The starting design is a helical minibinder of 94 residues, and its target is a bacterial DUF664 domain-containing protein.

Target sequence: MPNKFIGHRPEKKEYFEFYDRYVKLVPEGDIVAILREQLQTTLELLRGVPQEKVDHRYAPGKWTLKEVVGHVIDMEWVFSYRALSFARCKTPPLPGVDQEEFMSGANFSARAMSDLMQELQHLRSANILLFDSFDETILDRTGIASDCRFTVRSIAYIIAGHEKHHMEVLSEKYLSGGV

Starting design: SEEVRAAALVSPIASADDDEKVDLLESLLEIFKNSDEIIEKKKERMVKIVKKQVKDKDLIKLLEKLDAEKDPKKAVKIFKEFVELFKKLEKKKS

Modelled complex:
Amino acid sequence: MPNKFIGHRPEKKEYFEFYDRYVKLVPEGDIVAILREQLQTTLELLRGVPQEKVDHRYAPGKWTLKEVVGHVIDMEWVFSYRALSFARCKTPPLPGVDQEEFMSGANFSARAMSDLMQELQHLRSANILLFDSFDETILDRTGIASDCRFTVRSIAYIIAGHEKHHMEVLSEKYLSGGV
Amino acid sequence: SEEVRAAALVSPIASADDDEKVDLLESLLEIFKNSDEIIEKKKERMVKIVKKQVKDKDLIKLLEKLDAEKDPKKAVKIFKEFVELFKKLEKKKS
């Protein structure tokens, strides 16, 4: 059952300004419905990726296409943990993540794209249930992660916008040129 | 408030993509240009985080020079050189 309060966009004061780059990409509407629909759009894009492109880097030193997908998945895990923690109680500040260490430890090259897509689907489905369970009081709760302030509401938008940002990068930088 | 803002700009660098890193570094440079106190307080942590994110030897040398610099105005000039080189190298990767 959708929670009408999740459709309310976060005010700019609810999150550190850097994250507006993600929040601004999220269309108007029910954020839970957006997360559900965006998952299908992302999965359809990824199903269309030719196997020979999954290890493609569009420039030296850039992530492979699979590594971008893996990063999106890893950050949804991290953001959802932050949302869970802030929703459940007042917690001490949470640490940031080091993406170099995460990428190094993940070895996404050894994972099939279909496996990553399945992980994304399950992770998103769990997070949809989590966010749908929150009322407005919980959505207004705040916490600190990576020295940045967030409300629970803002994290839902950041998950959606972060994914959209990276899927636009995939489309524009990895998949452009008709391959 | 600018000191808190600087901390919040430094921390996400480790999880940012290259375009996001450029934006964060440019925002930090603007804060540092306007406050000797803030660069003095934040330089060490910023250098530690950023150094793990770069592999280019010239970038690393600039970060080591920045870390050693005691004069905040000279430190800002070194950091500006770092940001400019970082941007140039990221353009080549594009």

All structures and outcomes here are computed predictions, and none comes from an experiment.

The binder's first helix lays Ala8 and Leu9 against target Phe16, while its second brings Glu20 and Leu24 against target Phe18. Binder Ala14 and Ala16 use their backbones to hydrogen-bond with target Gln99. Salt bridges surround these contacts: binder Arg5, Arg45 and Lys52 meet acidic target residues, binder Glu20 and Asp23 pair with target Arg21, and binder Asp18 and Glu90 pair with target Lys62. This design is the first reference, the running best on which each variant is built and against which it is judged.

## Variant 1

Ala14Asp, Glu20Asp and Gln53Asn together give a large predicted loss. The variant cannot be placed reliably, so only the old contacts offer clues. Binder Glu20 reaches target Phe18, Arg21 and Tyr22, and aspartate, one methylene shorter, may fall short of them. Binder Ala14 rests against target Asp98, which Gln53 only grazes. The three effects are not separated, and the reference stays.

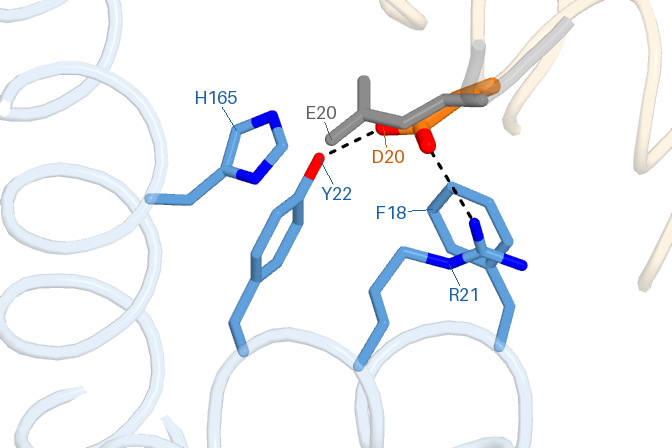
Glu20Asp, with the old side chain in gray, the new one in orange, and target Phe18, Arg21, Tyr22 and His165 in blue. Here and below, any dashes link polar atoms that lie close in one sampled model; some don't hold up in repeat predictions, and the text doesn't count them.

## Variant 2

Gln53His is predicted to boost binding. Where glutamine only skims target Asp98 and Glu100, histidine hydrogen-bonds to the first and lies against the second. Its ring offers both a donor and a flat face, which plausibly suits this acidic patch. Binder Pro12 also picks up a contact with target Cys148. This variant becomes the reference.

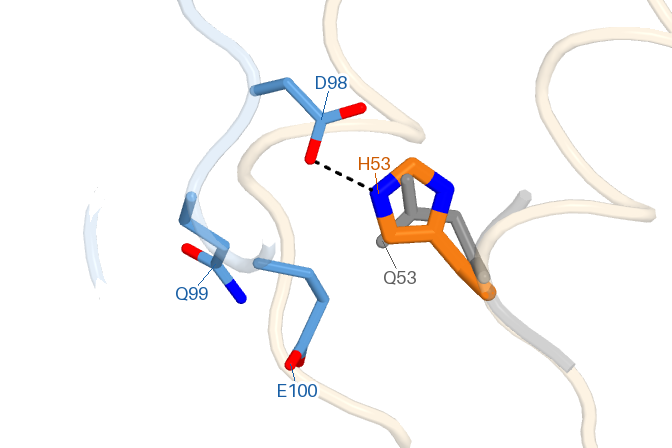
Gln53His beside target Asp98, Gln99 and Glu100.

## Variant 3

Pro12Val, Lys70Asp and Lys74Glu are expected to enhance affinity greatly. Binder position 12 trades its contact with target Cys148 for the rings of Phe16 and Phe18. Valine offers them a branched hydrophobic surface and restores the backbone NH that proline lacks. Binder Ala16 now also meets target Phe18, and binder Asp17 hydrogen-bonds to target Gln99.

Binder positions 70 and 74 make no lasting target contact before or after, so valine is the likeliest cause, although the charge reversals may contribute. All three mutations pass into the new reference.

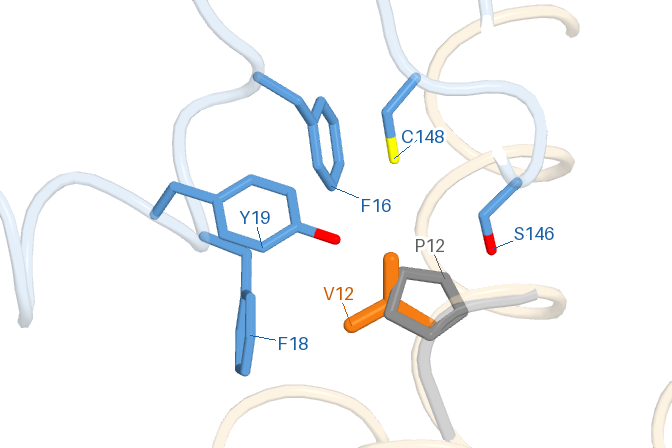
Pro12Val among target Phe16, Phe18, Tyr19 and Cys148.

## Variant 4

Ala8Tyr is predicted to be strongly deleterious. In the reference, the alanine methyl sits against target Phe16; with tyrosine, no dependable bound arrangement emerges. A phenol ring probably needs more room than this face of the helix has. Alanine is kept.

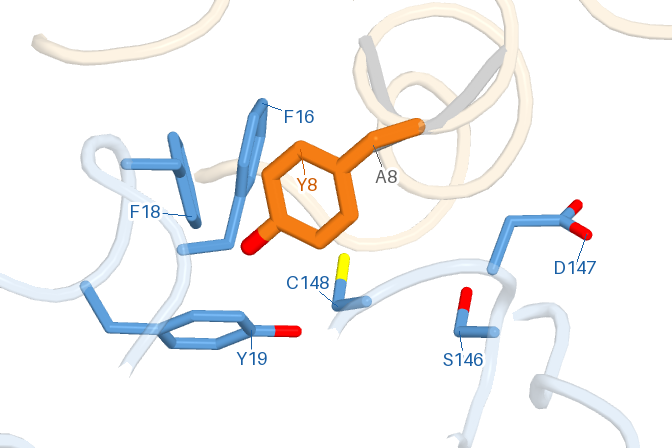
Ala8Tyr, laid onto the reference pose, near target Phe16, Ser146, Asp147 and Cys148.

## Variant 5

With Ser11Ala, Ser15Ile and Glu90Gln, the design is inferior by the score. Lacking a hydroxyl, binder Ala11 loses the hydrogen bond to target Asp147 and touches only Ser146. Neutral Gln90 gives up the salt bridge to target Lys62, and binder Asp17 lets go of target Gln99.

Packing does increase: Ile15 reaches target Tyr19 and Val97, where serine made little contact, and binder Val12 also meets Tyr19. The polar losses appear to outweigh this, and the reference is unchanged.

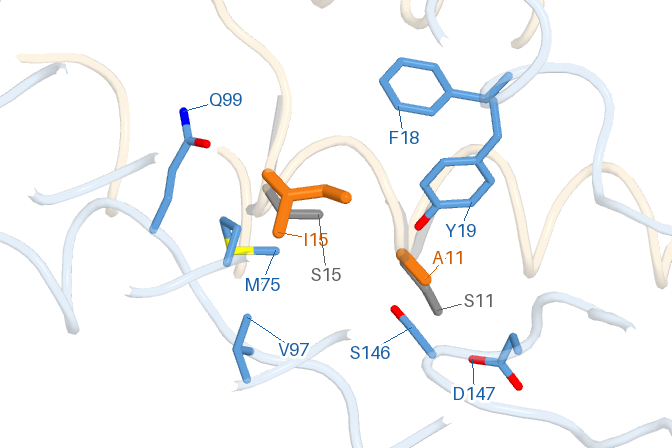
Ser15Ile and Ser11Ala with target Tyr19, Val97, Ser146 and Asp147.

## Variant 6

Ala8Asn, Leu9Ile and His53Lys are predicted to diminish binding sharply. Binder Asn8 keeps target Phe16 and adds Cys148, but brings a polar amide to an aromatic surface. Ile9, branched closer to the backbone than leucine, nearly loses Phe16. Lys53 replaces histidine's hydrogen bond with salt bridges to target Asp98 and Glu100, while binder Asp17 loses target Gln99. The added charge pairs may be poor compensation for a worse fit around Phe16. None of the mutations is retained.

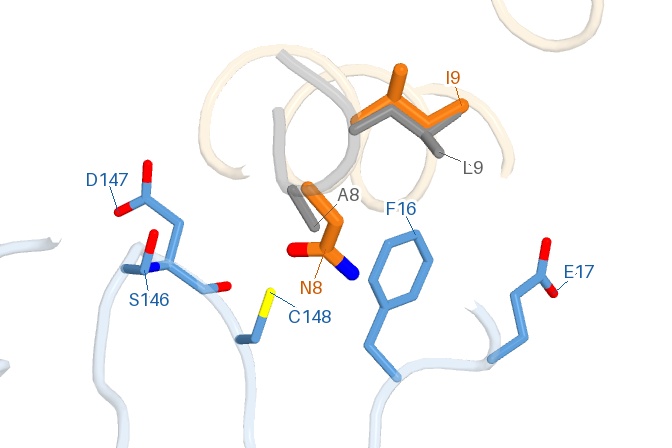
Ala8Asn and Leu9Ile near target Phe16, Glu17 and Cys148.

## Variant 7

Leu24Met produces a large predicted loss. Both side chains contact target Phe18, but binder Val12 now loses target Phe16, and binder Asp17 no longer bonds to target Gln99. Branched leucine may seat the binder better than flexible methionine, though the contacts do not fully explain so large an effect. Leucine stays.

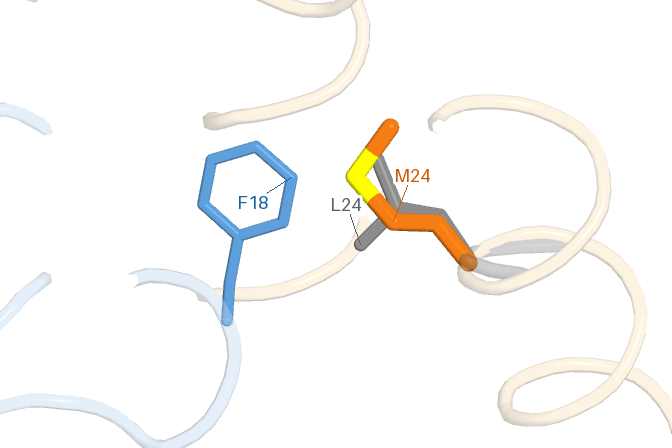
Leu24Met next to target Phe18.

## Variant 8

On its own, Ala14Asp is predicted to be neutral. The backbone hydrogen bond to target Gln99 survives, but the new carboxylate sits close to the like charge of target Asp98. Binder His53 loses its hydrogen bond, Lys52 its salt bridge to target Glu101, and Val12 its contact with target Phe16. A new bond from binder Ser15 to the backbone of target Val97 may partly compensate.

The reference stays. The result suggests that variant 1 owes its loss more to its other mutations, although the background differs.

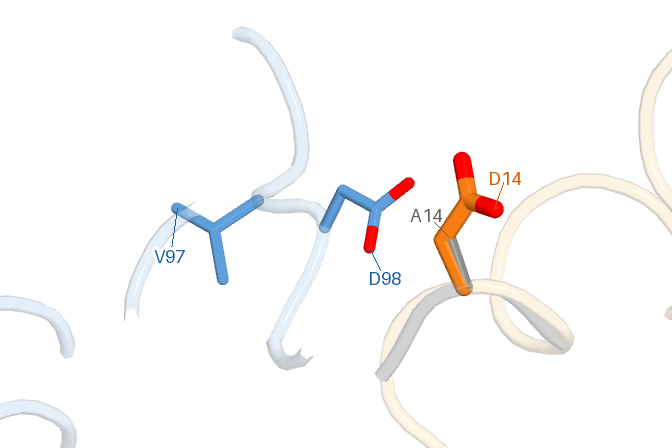
Ala14Asp alongside target Val97 and Asp98.

## Variant 9

Leu9Val, Asp17Ser and Arg45Met are expected to reduce affinity severely. The modelled complex is too uncertain to read, but each mutation alters a residue that touches the target. Valine has less reach toward target Phe16, serine may miss target Gln99, and methionine cannot form a salt bridge with target Asp147. Any of these could matter, and all are dropped.

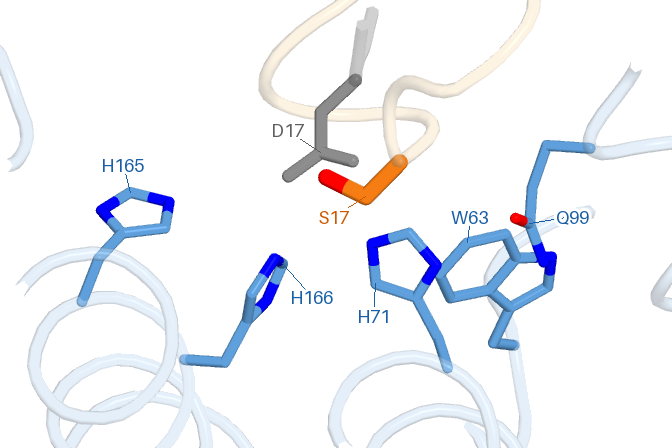
Asp17Ser with target Trp63, His71, Gln99, His165 and His166.

## Variant 10

The combination of Ser11Val, Val12Leu and Glu20Asp is far inferior by the score. With no trustworthy placement, the reasons are inferred from the reference. Valine removes the hydroxyl beside target Asp147, leucine may crowd target Phe16 and Phe18, and aspartate may not reach target Tyr22. Glu20Asp again accompanies a large loss without being isolated. The reference holds.

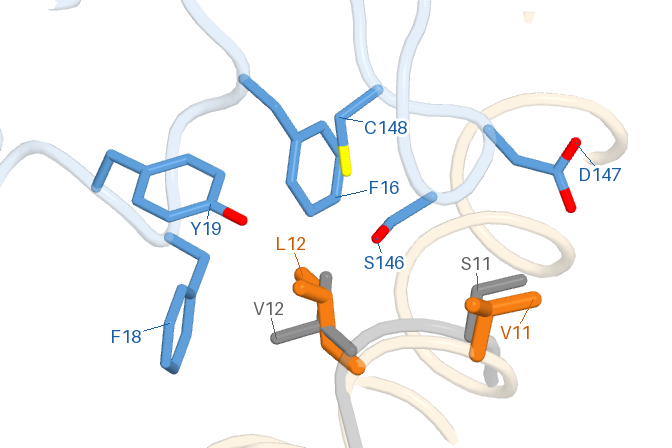
Val12Leu and Ser11Val near target Phe16, Phe18, Ser146 and Asp147.

## Variant 11

Ser15Gly, Asp23Glu and Ile60Val are predicted to be deleterious. The contacts do not show why: binder position 15 still only brushes target Val97 and Gln99, Glu23 keeps the salt bridge to target Arg21, and position 60 has no persistent target partner. Glycine might loosen the first helix, or the smaller valine might weaken the binder's own packing. The variant is set aside.

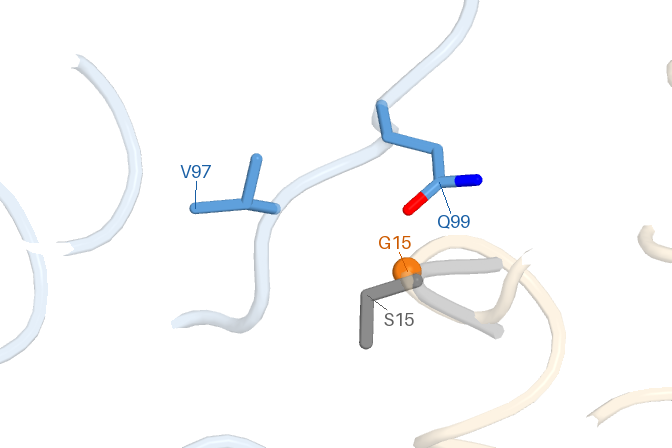
Ser15Gly beside target Val97 and Gln99.

## Variant 12

His53Tyr is expected to reduce affinity. Like histidine, tyrosine hydrogen-bonds to target Asp98 and rests on Glu100. Farther away, however, binder Val12 loses target Phe16 and binder Glu90 loses target Lys62. The longer side chain may keep its local contacts only by shifting the binder. Histidine is retained.

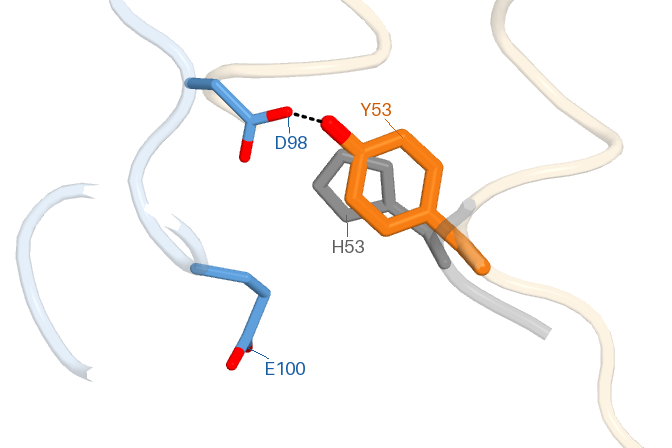
His53Tyr with target Asp98 and Glu100.

## Variant 13

Asp18Glu, Asp23Glu and His53Asn amount to a steep predicted loss. No convincing complex is obtained. The longer acids keep their charge but may fit target Lys62 and Arg21 differently, although Glu23 does form its bridge in variant 11. Asparagine lacks the ring that lies against target Glu100. Nothing is carried forward.

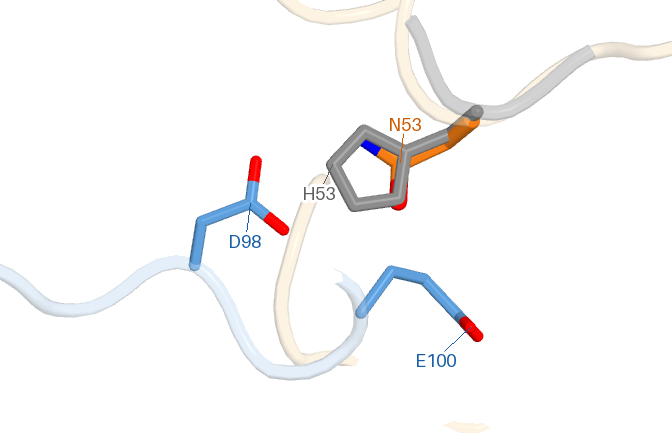
His53Asn, superimposed on the reference pose, beside target Asp98 and Glu100.

## Variant 14

Ser11Ile, Asp23Glu and Glu90Lys are predicted to diminish binding greatly. The binder's position becomes uncertain, so new contacts cannot be assigned. Isoleucine adds bulk and removes the hydroxyl near target Asp147, while lysine puts a positive charge where an acid paired with target Lys62. Both look more disruptive than lengthening the partner of target Arg21, but neither is tested alone. The reference remains.

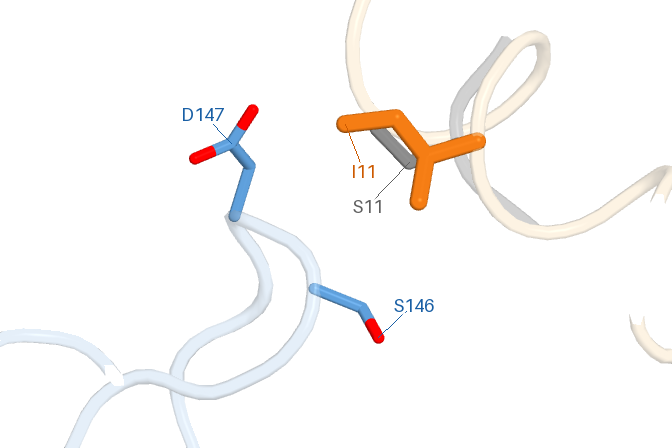
Ser11Ile next to target Ser146 and Asp147.

## Variant 15

Val12Gln, Asp17Leu and Glu20Leu leave the design far inferior by the score. There is no reliable bound model, but each mutation reverses the character of its site. Glutamine brings polarity to target Phe16 and Phe18, and the leucine side chains cannot hydrogen-bond to target Gln99 or Tyr22. These mutations are not kept.

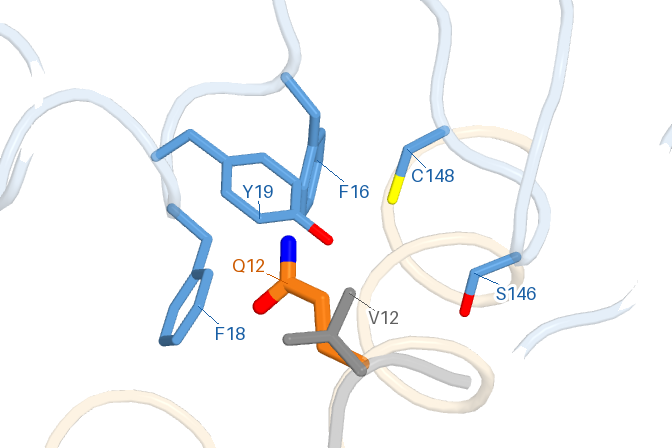
Val12Gln, overlaid on the reference pose, among target Phe16, Phe18 and Tyr19.

## The final design

The best design is variant 3, which carries Pro12Val, Gln53His, Lys70Asp and Lys74Glu. It is far superior to the start by the score, and its interface is predicted with confidence.

Final sequence: SEEVRAAALVSVIASADDDEKVDLLESLLEIFKNSDEIIEKKKERMVKIVKKHVKDKDLIKLLEKLDAEDDPKEAVKIFKEFVELFKKLEKKKS

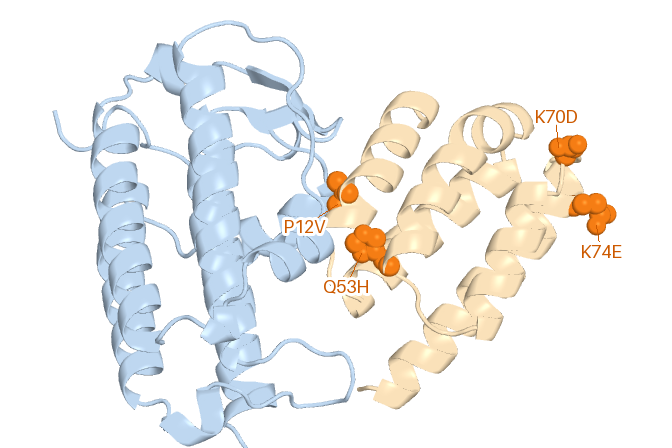
The final complex, with the target in pale blue, the binder in pale orange and the side chains that differ from the start as orange spheres.

The predictions favor closely fitted aliphatic side chains over target Phe16 and Phe18, supplied by binder Ala8, Leu9, Val12 and Leu24. Shape appears to matter as well as hydrophobicity, since tyrosine at 8 and methionine at 24 each cause a large predicted loss alone. Facing target Asp98 and Glu100, histidine at binder position 53 is preferred to glutamine or tyrosine. Position 14, which bonds through its backbone, tolerates aspartate.

Evidence for the other polar positions comes from combined mutations and is less certain. It favors keeping binder Ser11 and Arg45 for target Asp147, Asp17 for target Gln99, Glu20 and Asp23 around target Arg21, and Asp18 and Glu90 for target Lys62. On these predictions, a binder should avoid crowding the two phenylalanines, giving up polar partners for extra hydrophobic contact, or treating aspartate and glutamate as interchangeable.